# Editing a minibinder against a CAP domain-containing protein

A phenylalanine on a loop, directly followed by a run of acidic residues, marks this site on a CAP domain-containing protein from Gammaproteobacteria. A 78-residue minibinder was edited against it in successive rounds. All structures and binding outcomes here came from computation, and none was measured.

Target sequence: MKTITKITLGSLVSASVMLSAGCSTPGDEVIGNLTQQQVESASGVETDASGQSQTVSKATPECTPTEAQLRMMKLVNEARAVARSCGDEDFEAAGPLTWNCKLEQAALNHTVDMTTHNFFSHEGSDGLHADSRIDAVGYNWRVYGENLAAGYTFEEDAMEGLLNSPGHCKNIMNSKVTEFGSARIFKKDLDYISYWTHVYATPF

Starting binder: RRRPLTAEDRERLAFLADVAADFLELVRRGLGRFFLVDRPSGRFEFGLRDRDDPRRVRRGYDTDPELRAAAADVAAAQ

That phenylalanine, target Phe154, initially lay against Asp9 and Leu13 of the binder's first helix. The binder's third strand paired with the target backbone at Gly151, Asp191 and Ile193. Each round was compared with the reference, the best design up to that point, beginning with the starting binder.

## The first helix and second strand

In round 1, glutamine in place of binder Arg12 was predicted to be deleterious. The arginine had formed a salt bridge with target Glu155 and a hydrogen bond to the backbone of Thr153. In a shifted pose, glutamine touched target Arg184 and Phe186 but made neither bond. Those bonds apparently outweighed any repulsion between the two arginines.

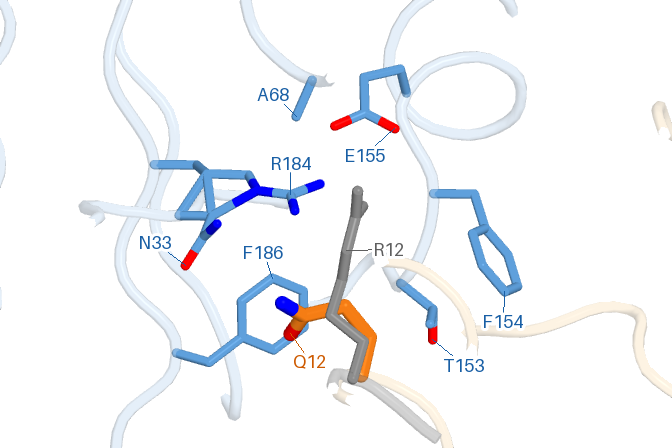
Glutamine (orange) in place of binder Arg12 (gray), with target residues in blue, including Thr153, Glu155, Arg184 and Phe186. Here and below, any dashes link polar atoms that lie close in one sampled model; the text counts only contacts that most of the models share.

Round 2 put glycine in place of binder Arg43, with a strongly deleterious predicted effect. This second-strand arginine had hydrogen-bonded to target Ser16, and the variant could not be placed reliably on the target. Glycine removes the side chain and may also have loosened the strand.

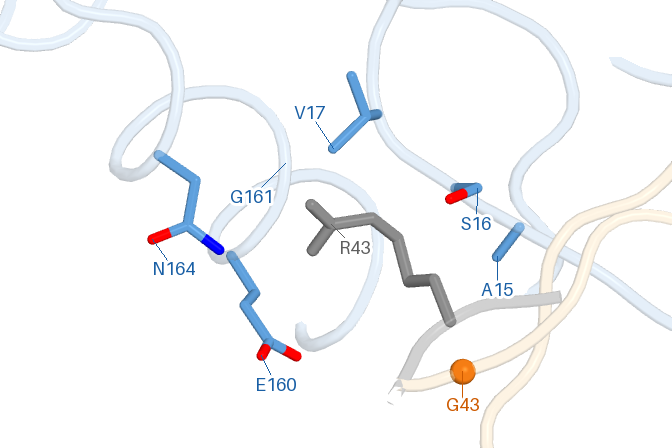
Glycine in place of binder Arg43, with target Ser16, Glu160 and Asn164.

Histidine in place of binder Phe15, in round 3, was predicted to be highly deleterious. The phenyl ring had rested on target Phe186, Lys187 and Lys188. No dependable binding mode remained, perhaps because the smaller, more polar ring was a poor match for an aromatic neighbour and the hydrocarbon stems of lysines.

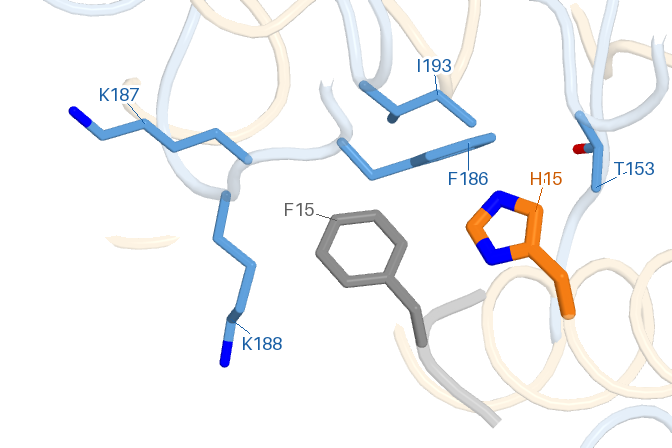
Histidine in place of binder Phe15, with target Phe186, Lys187 and Lys188.

For round 4, isoleucine in place of binder Phe23 was predicted to be severely deleterious. The pose became uncertain, although this first-helix residue had made no persistent target contact. The contacts did not explain the loss, which may have arisen in the binder's own packing.

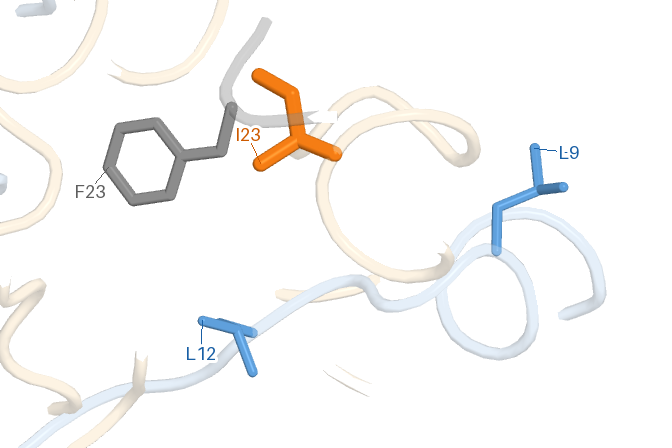
Isoleucine in place of binder Phe23, with target Leu9 and Leu12.

## The second helix, third strand and connecting loop

Round 5 combined leucine in place of binder Glu66 with isoleucine in place of Leu67, and the pair was predicted to be beneficial. Neither new second-helix residue held a target contact, and position 67 lost its packing against target Ile7. The pose moved, however, bringing binder Tyr61 against target Gly27 and letting binder Thr63 hydrogen-bond to target Asp157. The benefit was probably indirect and could not be assigned to either edit. This design became the reference.

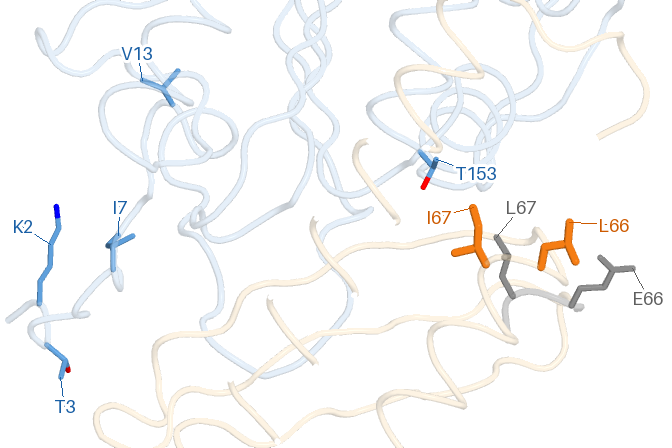
Leucine in place of binder Glu66 and isoleucine in place of Leu67, with target Ile7, Val13 and Thr153.

In round 6, leucine in place of binder Arg1 and tyrosine in place of Arg12 were together predicted to be strongly deleterious. No reliable complex emerged. Arg1 had lacked a lasting contact, whereas Arg12 had bonded to target Thr153 and Glu155 and lain against Phe154 and Phe186. Tyrosine cannot supply the salt bridge, which fits round 1, although the edits were not separated.

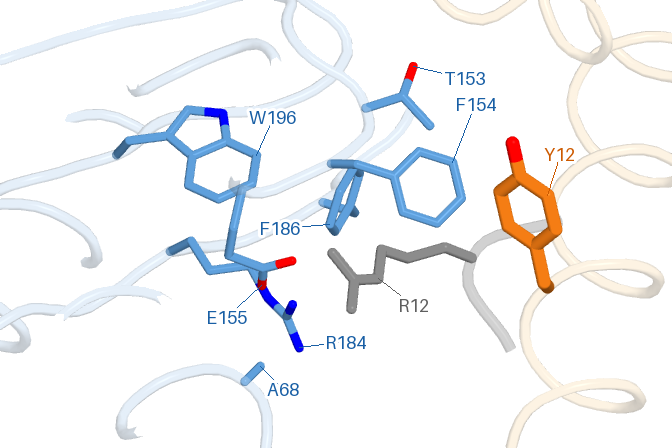
Tyrosine in place of binder Arg12, with target Thr153, Phe154, Glu155 and Phe186.

A large deleterious effect was predicted in round 7 for proline in place of binder Arg59. This third-strand residue had made backbone hydrogen bonds with target Asp191 and Ile193 and had leaned on Tyr192. Proline lacks an amide hydrogen and fits poorly in strands, so broken pairing was a likely reason that the variant had no credible pose.

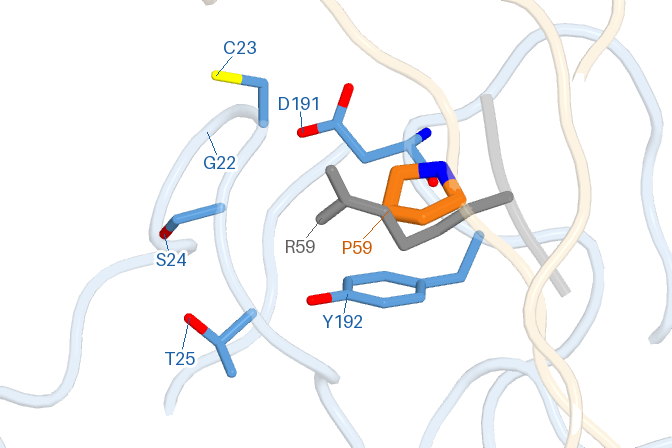
Proline in place of binder Arg59, with target Asp191 and Tyr192.

Serine in place of binder Thr63, in round 8, was predicted to be beneficial. Both hydroxyl-bearing residues hydrogen-bonded from this loop to target Asp157. As the pose adjusted, binder Arg43 left target Tyr152 and reached Glu160. Losing the methyl group may have allowed a better fit along this acidic surface, and the serine was carried into the new reference.

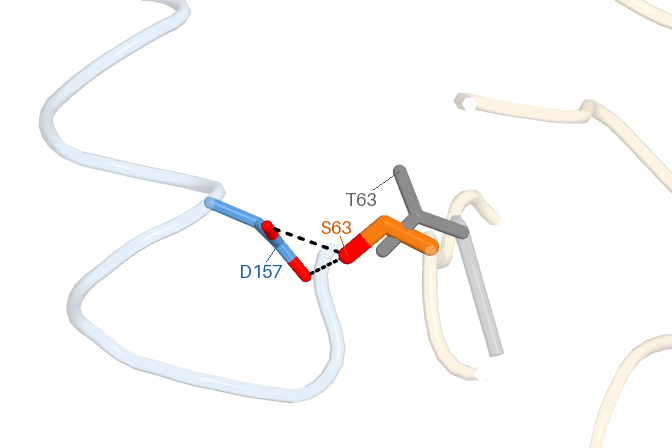
Serine in place of binder Thr63, with target Asp157.

## The aromatic contacts and their surroundings

Round 9 placed four edits in the binder: isoleucine in place of Glu11, lysine in place of Arg39, phenylalanine in place of Val57 and glycine in place of Tyr61. The set was predicted to be highly deleterious, and its placement on the target was unresolved. Glu11 and Arg39 had made no stable contacts, and Val57 had only grazed target Leu190 and Asp191. Tyr61 had packed against target Ala150, Gly151, Tyr152 and Tyr192, with backbone bonds to Gly151 and Thr153. Removal of its ring was the likeliest cause, though it was not tested alone.

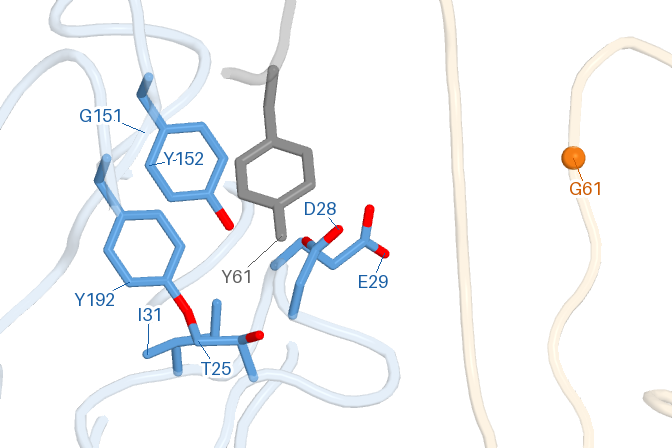
Glycine in place of binder Tyr61, with target Gly151, Tyr152 and Tyr192.

In round 10, leucine in place of binder Phe15 was predicted to be severely deleterious and gave no trustworthy pose. Leucine is hydrophobic but smaller than phenylalanine, and in this reference it may have covered too little of target Phe186, Lys187 and Lys188.

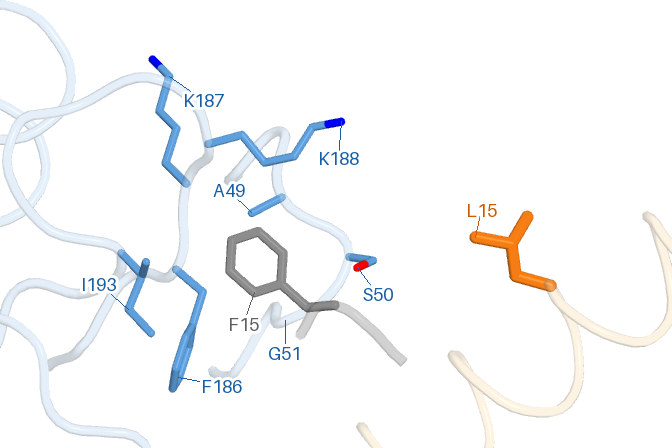
Leucine in place of binder Phe15, with target Phe186, Lys187, Lys188 and Ile193.

Round 11 gave the binder leucine in place of Arg28, isoleucine in place of Arg43, aspartate in place of Tyr61 and threonine in place of Ser63. The predicted effect was strongly deleterious, with no settled binding mode. Arg28 had not engaged the target, but the other edits removed the charge paired with target Glu160, removed the ring beside target Tyr152 and Tyr192, and reversed round 8. Any of these could have contributed.

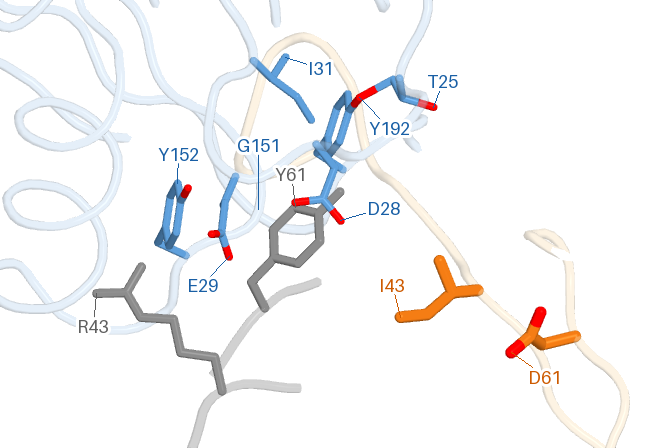
Isoleucine in place of binder Arg43 and aspartate in place of Tyr61, with target Gly151, Tyr152 and Tyr192.

Round 12 gave the binder leucine in place of each of Phe15, Ala20 and Ile67, along with serine in place of Asp62. The combination was predicted to be beneficial and became the reference. Leu15 kept contact with target Phe186 and Lys188 but not Lys187, while positions 20 and 67 stayed out of steady contact. Ser62 preserved a hydrogen bond to target Thr153 and removed a negative charge near Asp157, plausibly easing repulsion.

In the shifted pose, binder Leu5 met target Phe154 and binder Leu16 met target Ile193. Binder Glu8 left target Glu67 and Ala68 for a salt bridge with Arg184, and binder Asp18 lost contact with target Lys188. No single edit could be credited, but the contrast with round 10 showed that the effect of Leu15 depended on its companions.

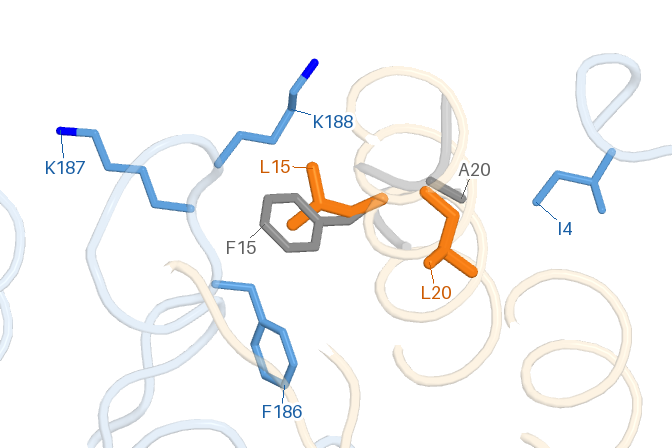
Leucine in place of binder Phe15 and Ala20, with target Phe186, Lys187 and Lys188.

## The acidic contacts and second helix

Methionine in place of binder Arg58, in round 13, was predicted to be highly deleterious. It still touched target Asp189 but could not form the arginine's salt bridge. The binder shifted, its Leu5 losing target Phe154 while its Asp18 paired with target Lys188 and its Ser62 packed against target Thr153. These gains did not compensate, suggesting that the positive charge at this third-strand position helped hold the pose.

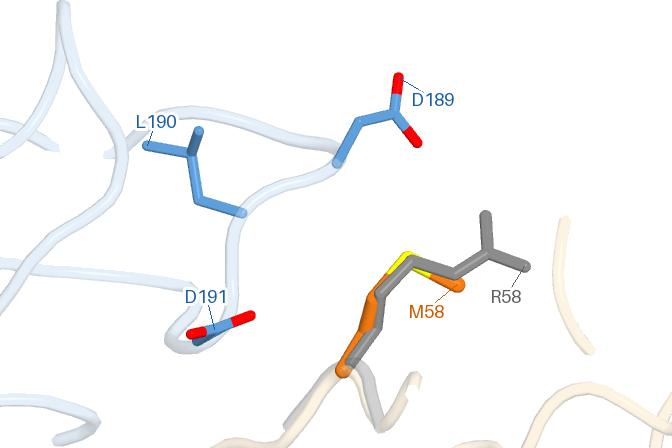
Methionine in place of binder Arg58, with target Asp189, Leu190 and Asp191.

Round 14 introduced proline in place of both binder Ala69 and Asp73, and a large deleterious effect was predicted. Neither had consistently touched the target, yet the variant had no reliable pose. Two prolines probably disrupted the second helix.

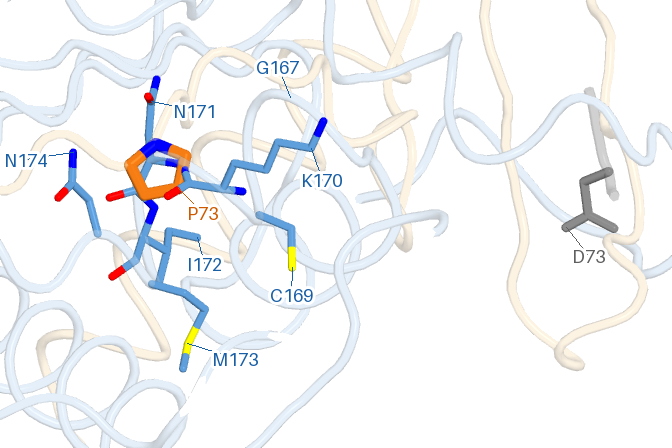
Proline in place of binder Asp73, with target Lys170, Asn171 and Asn174.

In round 15, the binder received alanine in place of Leu20, isoleucine in place of Arg43, isoleucine in place of Leu48 and threonine in place of Ser63. Together these were predicted to be severely deleterious, leaving the complex undefined. Positions 20 and 48 had no regular target partners, whereas Ser63 had hydrogen-bonded to target Asp157 and Arg43 had formed salt bridges with Asp157 and Glu160. Losing those bridges was a plausible cause, but two previously retained edits were also undone.

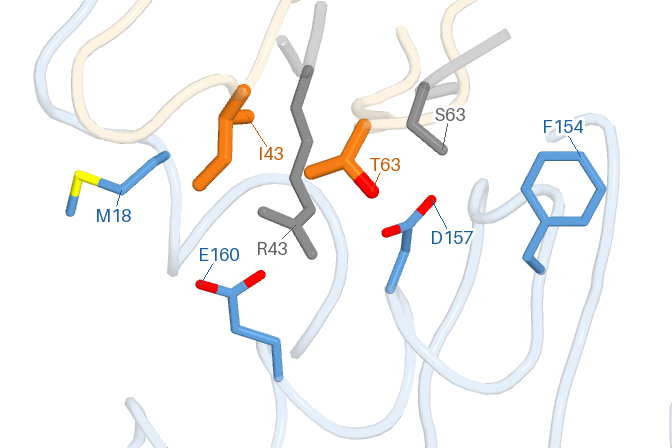
Isoleucine in place of binder Arg43 and threonine in place of Ser63, with target Phe154, Asp157 and Glu160.

Leucine in place of binder Ala75 was predicted to be deleterious in round 16. Neither side chain maintained a target contact from the second helix. The pose shifted and returned binder Glu8 to the vicinity of target Glu67, so repulsion may have played a part.

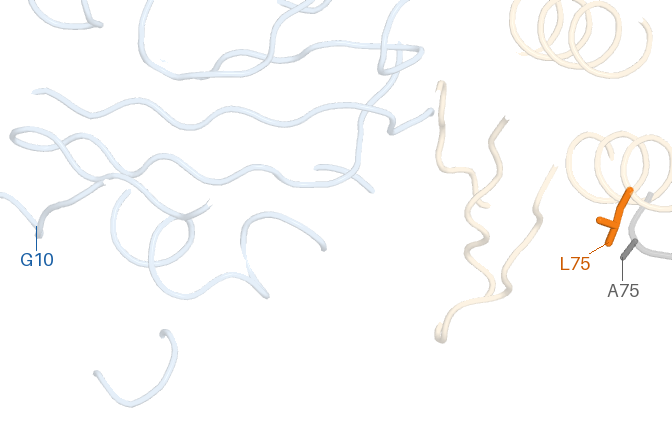
Leucine in place of binder Ala75, with target Gly10.

## What the target wants from a binder

The round 12 design was the best overall, with a confidently modelled interface and a large predicted improvement over the start. Its changes were Leu15, Leu20, Ser62, Ser63 and Leu66, with position 67 back at its original leucine.

Final binder: RRRPLTAEDRERLALLADVLADFLELVRRGLGRFFLVDRPSGRFEFGLRDRDDPRRVRRGYSSDPLLRAAAADVAAAQ

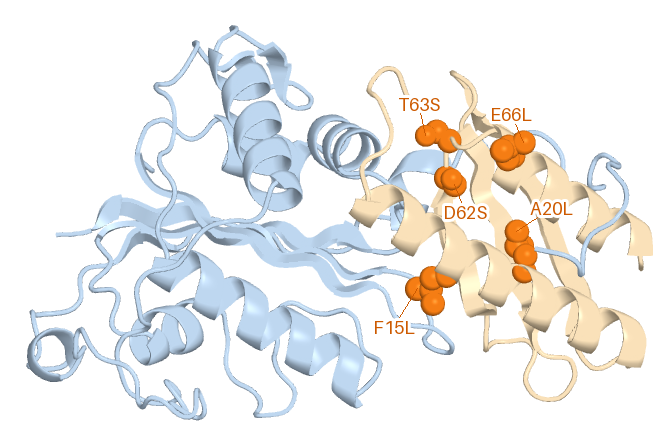
The final complex, with the target in pale blue, the binder in pale orange and side chains that differ from the start as orange spheres.

The predictions favored arginines facing the target's acidic residues: binder Arg12 at Glu155, Arg58 at Asp189 and Arg43 at Asp157 and Glu160. Beside target Asp157, they favored serine at binder position 63 and, within a combined edit, uncharged serine at 62. They also favored a third strand able to pair through binder positions 59 and 61, with the Tyr61 ring against target Tyr152 and Tyr192.

In the preferred model, binder leucines 5, 13, 15 and 16 covered target Phe154, Phe186 and Ile193, although leucine at 15 was tolerated only alongside other edits. The predictions argued against neutralizing the interface arginines, putting histidine at binder position 15, or placing proline in the pairing strand or second helix. They also disfavored isoleucine at binder position 23 and leucine at 75, even though neither position held a steady target contact.